Editing a nanobody against the ferric uptake regulation protein

The target is the ferric uptake regulation protein from Pseudomonadota.

Target sequence: MMDKSTSRATAPHDHSHCQSEALTRAEALCDERGVRLTPLRRKVLELIWNSHKPVGAYAILDHLREGDRGAAPPTVYRALDFLLENGLIHKLESLNAFIGCDHPEDRHVSQFLICTKCGSAVEIQDPAISSAVRKSASSAGFTVSRLTIELQGLCPNCAGAA

Starting nanobody, numbered sequentially like the target: QVQLQESGGGLVQAGGSLRLSCAASGSNLSRYAFGWYRQAPGKEREFVAGISRFGVIIYADSVKGRFTISRDNDTVYLQMNSLKPEDTAVYYCAADRFRLDSDSSEYEYWGQGTQVTVSS

Predicted complex (target, then binder):
């Protein structure tokens, strides 16, 4: 078993290989947890991983309707809710869009770097950032029930463009 | 065990606006998704807008850009702008609990409906 094919998601260029591994990992996690990754739920996850950019709910609905014109909006957001609940995808609040989770095995807090020009998004996991935010909230006596950290700016490609 | 009560319907001129409210009562409402449906006479009930437990929002194509769904704790709103005569219908609030074991699009709880009439 190759370590870099199963546990590391550090290179953007391995997107298609990361998709295969991500789907296999999701199936294993759902089996382990006793929840069903139904064909619909798997298809939605696949659509999110196939994209180079965050995917919105409307794009998912449009794709499902290509195969089944009766696909309903509640079907889409219930599938998205399942994937979110199980840590298989992340919601980018500022974009109202979704990306695959690189590390669904670990219930962790990620930070997201969002390019305002091209719309690309990268997940990073810096525990120092998460710890500082939680410590600040705790010092204020605030009980955190949900934590989302999104940074907007320019990716290297867009920052270098003249 | 969830009760839904719509309000805010009425008669309005084409191009006008209305805001519908849906007051929900029950336990564990944070675990529920909410939606608005409408039914015109002689037609099947159709989806208008939905907001999931995790805040995923979807609109029907016919209302995109004109209607806005929002939620404040136990109250769900539908702001309807630029109303057209074809928006005339009974509008229903619906709620359903997130379920890990189901792909169903069916909502479990429904309100009694509120009439919206758009005159030309």
């Amino acid at each position: 078993m190759m370590d870099k094919s199963t546990s590391r998601a550090t290179a953007p260029h391995d997107h298609s290989h990361c998709q295969s591994e991500a789907l296999t990992r999701a199936e294993a996690l759902c089996d382990e947890r006793g929840v069903r990754l139904t064909p619909l739920r798997r298809k939605v996850l696949e659509l999110i991983w196939n994209s180079h950019k965050p995917v919105g709910a409307y794009a998912i609905l449009d794709h499902l309707r290509e195969g089944d014109r009766g696909a309903a909006p509640p079907t889409v957001y219930r599938a998205l809710d399942f994937l979110l609940e199980n840590g298989l995808i992340h919601k980018l609040e500022s974009l109202n869009a979704f990306i695959g989770c690189d590390h669904p095995e670990d219930r962790h807090v990620s930070q997201f770097l969002i390019c305002t020009k091209c719309g690309s998004a990268v997940e990073i996991q810096d525990p120092a950032i998460s710890s500082a935010v939680r410590k600040s909230a705790s010092s204020a006596g605030f009980t955190v029930s949900r934590l989302t950290i999104e940074l907007q700016g320019l990716c290297p490609n867009c920052a270098g463009a003249a | 065990q969830v009760q839904l009560q719509e309000s805010g319907g009425g008669l309005v001129q084409a191009g006008g606006s209305l805001r519908l409210s849906c007051a929900a009562s029950g336990s564990n409402l944070s675990r529920y998704a909410f939606g608005w449906y409408r039914q015109a006479p002689g037609k099947e009930r159709e989806f208008v807008a939905g907001i999931s437990r995790f805040g995923v929002i979807i609109y029907a194509d016919s209302v995109k850009g004109r209607f806005t769904i929002s939620r404040d704790n136990d109250t769900v709103y539908l702001q309807m702008n630029s109303l057209k005569p074809e928006d005339t219908a009974v509008y229903y609030c619906a709620a359903d609990r997130f379920r890990l074991d189901s792909d169903s699009s069916e909502y479990e709880y429904w309100g009694q409906g509120t009439q919206v009439t758009v005159s030309s």

All structures and binding effects described here come from computation, not experiment.

In the binder's CDR2, Y59 hydrogen-bonds through its backbone to target Y58. What does Y59->F do?

Prediction: The edit is tolerated, and the starting design remains the parent. The hydrogen bond persists, as expected when it does not involve the hydroxyl being removed.

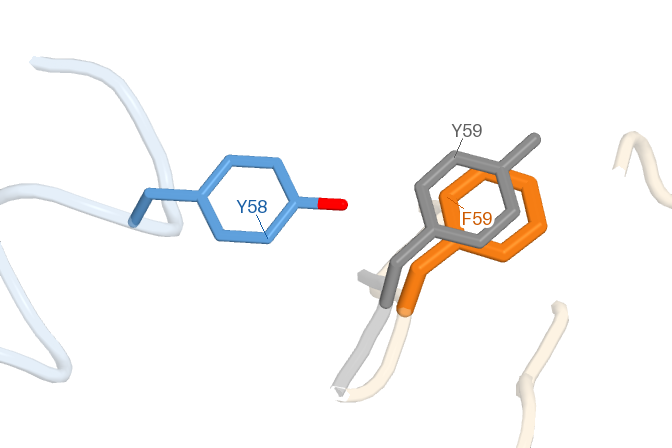
Y59->F beside target Y58, with the old side chain gray, the new one orange and target residues blue. Each close-up shows one of several predicted models, with close polar atoms joined by dashes; a bond that most other predictions lack is treated as absent in the text.

Binder D103, in CDR3, hydrogen-bonds to target T38, lies against T38 and L40, and forms a salt bridge with R41. How does D103->G fare?

Prediction: Predicted affinity decreases, so the parent stays. Glycine makes no lasting target contact, and binder S102 loses its backbone hydrogen bond to R41. The carboxylate probably anchors this stretch of the loop.

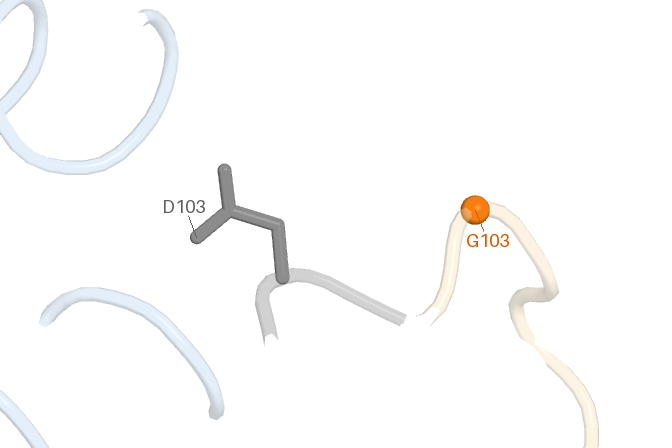
D103->G, with the old binder overlaid on the new pose and no target residue near enough to draw.

In CDR2, S52 touches target Y77 and hydrogen-bonds to D81, while the binder's F98, in CDR3, rests against target D81, F82 and E85. What follows from S52->L/F98->Y?

Prediction: The mutant is a far poorer predicted binder and is dropped. It cannot be placed reliably on the target. Leucine may crowd a site suited to a small hydrogen-bonding residue, but the two edits' effects cannot be separated.

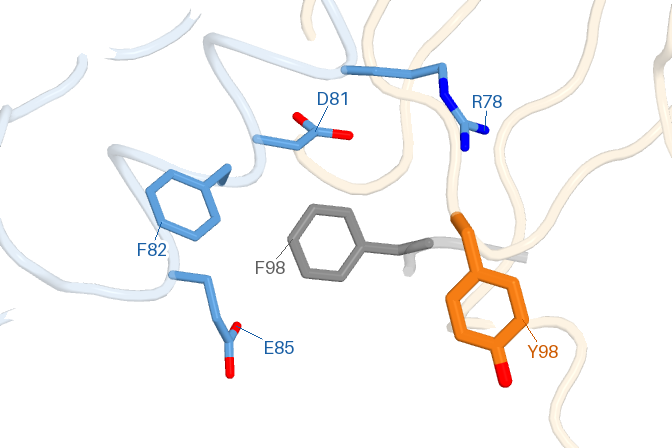
F98->Y, with the mutant overlaid on the parent's pose beside target R78, D81, F82 and E85.

F54, in CDR2, lies along target helix residues D81, L84 and E85, and S104, in CDR3, makes a backbone hydrogen bond to target R78. What about F54->L/S104->I?

Prediction: The mutant scores level with the parent, which is kept. Both positions retain their contacts, although binder S102 loses its bond to R41. Neither original side chain appears essential.

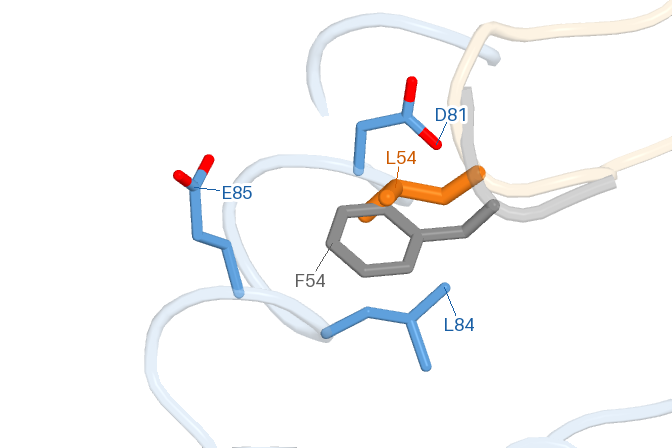
F54->L beside target D81, L84 and E85.

With the same ring against target D81, L84 and E85, what does F54->Y do?

Prediction: Predicted affinity is essentially unchanged, and the edit is not kept. Tyrosine preserves the contacts and adds a hydrogen bond to E85, which may gain little over bonding to water.

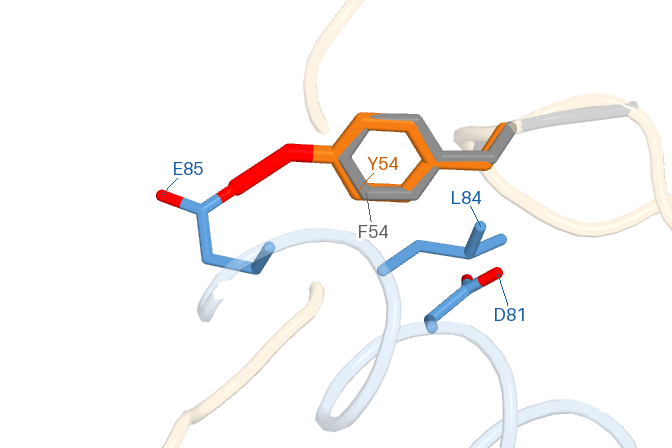
F54->Y beside target D81, L84 and E85.

V56, in CDR2, sits against Y77, L80 and F98 of the target, and binder Y59 has its backbone bond to target Y58. How does V56->I/Y59->F compare?

Prediction: The pair is computed to be favorable and gives the new parent. Both residues keep their partners. Since Y59->F alone was neutral, the gain probably comes from isoleucine filling the hydrophobic patch more fully.

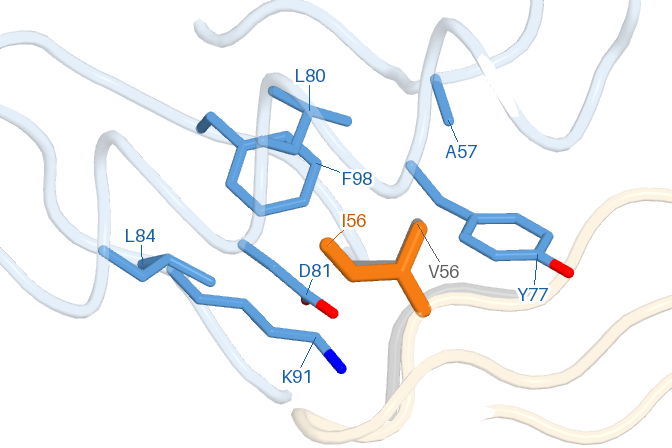
V56->I among target A57, Y77, L80, D81, L84, K91 and F98.

L100, in CDR3, touches target F82 and hydrogen-bonds through its backbone to R41. What happens with L100->S?

Prediction: Predicted affinity increases, and this mutant becomes the parent. Serine only grazes R41, so the contacts do not explain the gain. A small polar residue may suit the loop's shape or exposure better.

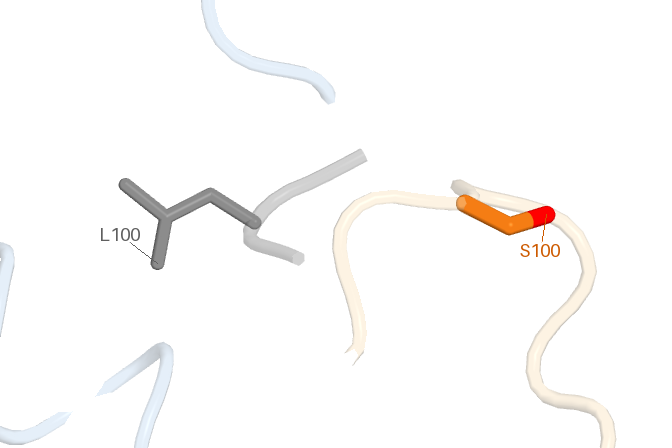
L100->S, with the old binder overlaid on the new pose and no target residue near enough to draw.

I58, in CDR2, nestles among target A57, Y58, P73, V76 and Y77, and E106, in CDR3, has a backbone hydrogen bond to target R78. What is the effect of I58->F/E106->P?

Prediction: The combination is predicted to be damaging and is discarded. Phenylalanine additionally reaches L61, while proline hardly meets R78. The binder's backbone bond to R78 from S104 gives way to one from S105, and F54 gains one to target K91. The ring may fit poorly, or proline may distort CDR3.

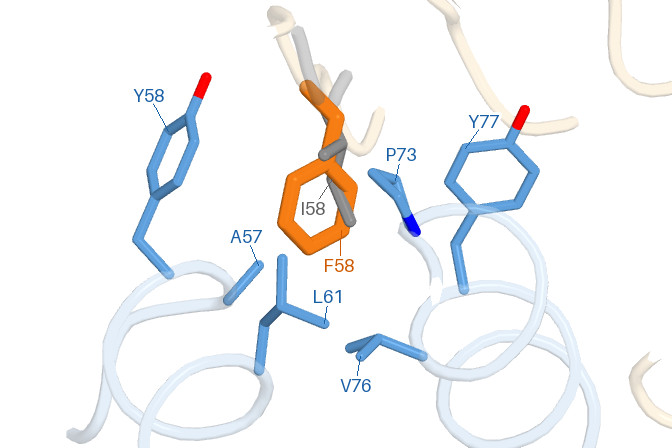
I58->F among target A57, Y58, L61, P73, V76 and Y77.

D101, in CDR3, touches R36 in a target loop. What does D101->E change?

Prediction: The edit is computed to be neutral, and the parent stands. Glutamate keeps the charge and the R36 contact, so the acid's length seems unimportant.

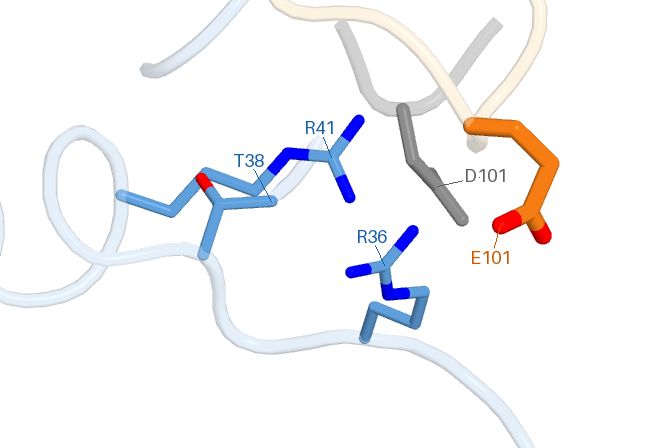
D101->E near target R36, T38 and R41.

Binder I58 still occupies the pocket lined by target A57, Y58, P73, V76 and Y77. How does I58->M fare?

Prediction: The mutant is a better predicted binder and takes over as parent. Methionine keeps those neighbors and reaches L61. Binder framework residue F47 now meets Y77, and S102 makes a backbone hydrogen bond to R78. Phenylalanine also reached L61, so the advantage may lie in how a flexible, unbranched chain adapts to the pocket.

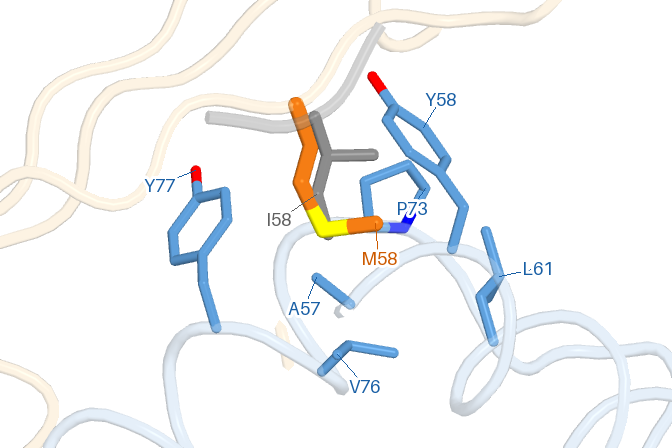
I58->M among target A57, Y58, L61, P73, V76 and Y77.

In this parent, F54 covers target D81, L84 and E85 and has a backbone hydrogen bond to D81. What comes of F54->A?

Prediction: Predicted affinity holds steady, and the parent is retained. The side-chain contacts vanish but the backbone bond survives, suggesting that the ring contributes little.

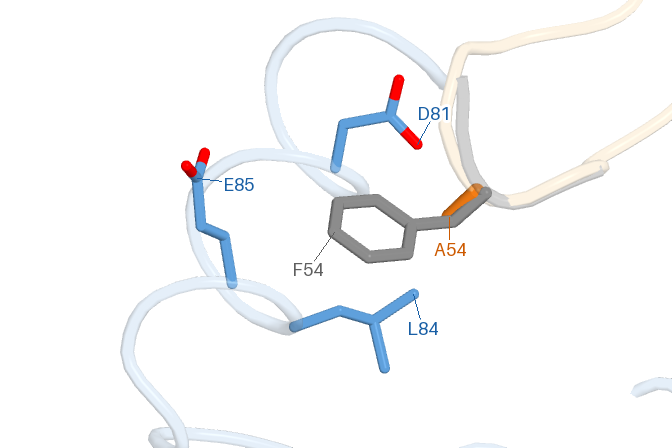
F54->A beside target D81, L84 and E85.

I51, in CDR2, only brushes target Y77. What about I51->L?

Prediction: The edit is tolerated but not carried forward. Leucine is equally remote from Y77, consistent with a position at the margin of the interface.

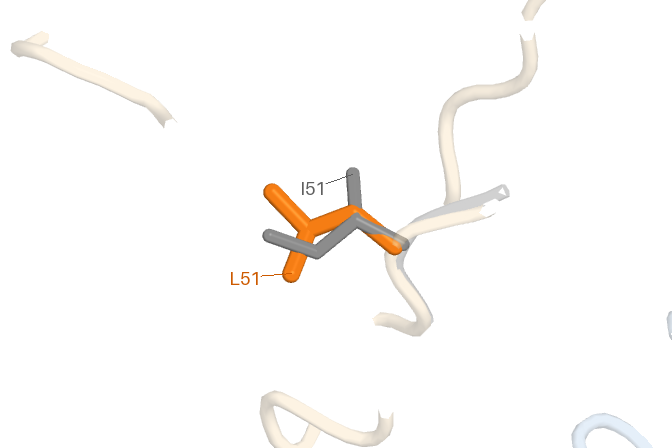
I51->L, with no target residue near enough to draw.

A33, in CDR1, makes only faint contact with target Y77. What does A33->I do?

Prediction: The mutant scores about the same as the parent, which stays. Isoleucine meets Y77 and R78, while the binder's F98 leaves them for F82. Binder D96 and E106 engage R78 as S102 loses its bond there. The new contacts probably just replace old ones.

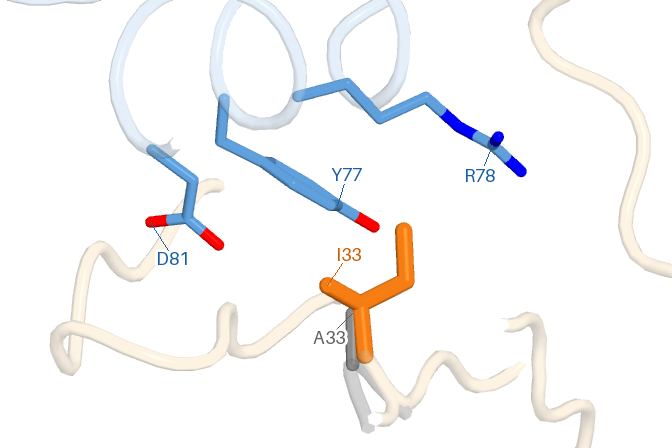
A33->I beside target Y77, R78 and D81.

Binder I51 is barely within reach of target Y77, whereas Y107, in CDR3, hydrogen-bonds to Y77 and leans on P74. How does I51->R/Y107->Q compare?

Prediction: The pair is computed to be neutral and is set aside. Arginine remains marginal, and glutamine gives up tyrosine's contacts, only skimming R78. The binder's F98 shifts from Y77 toward D81, F82 and E85, while S102 and S105 let go of R78 and P74, respectively. Rearrangement of CDR3 may offset the losses.

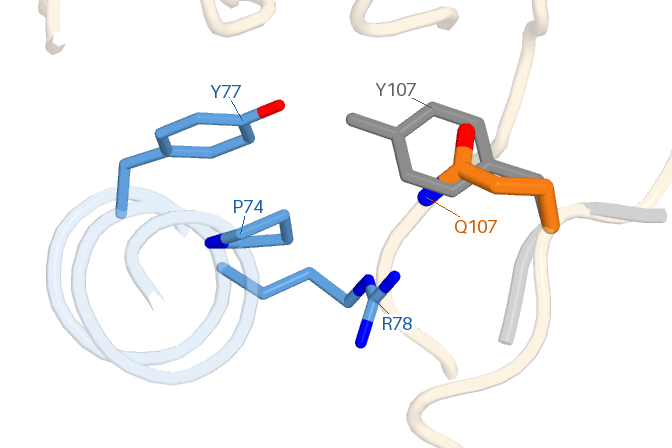
Y107->Q near target P74, Y77 and R78.

The binder's F98 rests on target Y77 and R78 in the parent. What follows from F98->L?

Prediction: Predicted affinity scarcely moves, so the parent is unchanged. Leucine settles against target F82 instead. Binder D96 meets R78 and the R99 backbone bonds to R41, while S102 and S105 again lose their contacts with R78 and P74. The loop seems to have several comparable arrangements.

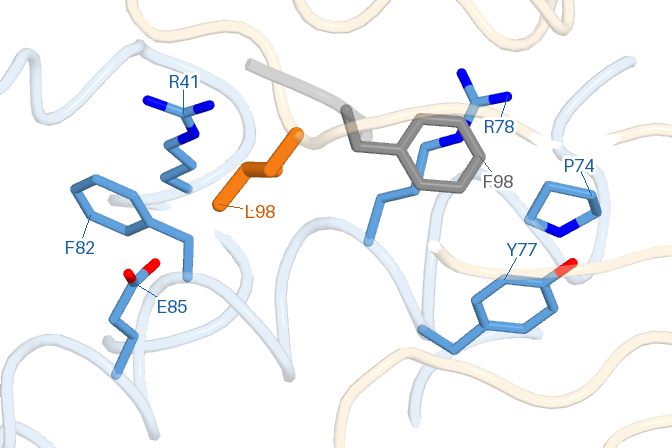
F98->L near target R41, P74, Y77, R78, F82 and E85.

Binder F54 still lies along target D81, L84 and E85, its backbone bonded to D81. What does F54->Y do in this parent?

Prediction: It is again tolerated and not adopted. Tyrosine touches the same residues, without the backbone bond to D81 or the earlier hydrogen bond to E85. Like leucine and alanine, it points to a permissive position.

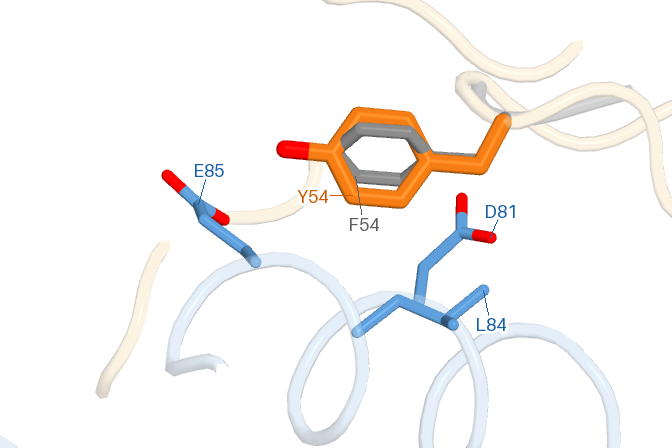
F54->Y beside target D81, L84 and E85.

The best design overall carries V56->I/I58->M/Y59->F/L100->S. It is a far better predicted binder than the start, with a confidently modelled interface.

Final sequence: QVQLQESGGGLVQAGGSLRLSCAASGSNLSRYAFGWYRQAPGKEREFVAGISRFGIIMFADSVKGRFTISRDNDTVYLQMNSLKPEDTAVYYCAADRFRSDSDSSEYEYWGQGTQVTVSS

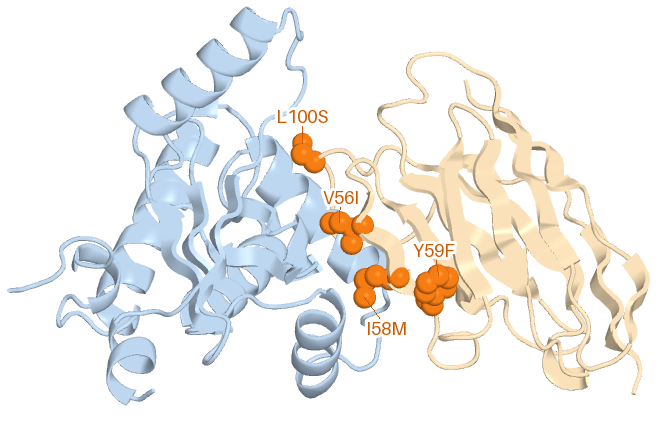
The final complex, with the target pale blue, the binder pale orange and side chains that differ from the start as orange spheres.

Against this target, the predictions favor well-fitted hydrophobic side chains in CDR2, on either side of target Y77. Binder position 56 suits isoleucine against target Y77, L80 and F98, and position 58 suits methionine in the pocket extending to L61. Polar contacts surround them: binder S52 bonds to D81, R53 pairs with E85, and D103 holds T38, although only D103 was changed on its own. Binder F47, K64 and Y107 supply further contacts, and the CDR3 backbone bonds to target R78. At binder position 100, serine is favored over leucine.

Binder positions 33, 51, 54, 59, 98, 101, 104 and 107 accept at least some substitutions with little predicted effect, so extra contacts alone are a poor guide. The predictions argue against removing the D103 side chain, and against the pairs S52->L/F98->Y and I58->F/E106->P, where the responsible edit remains uncertain.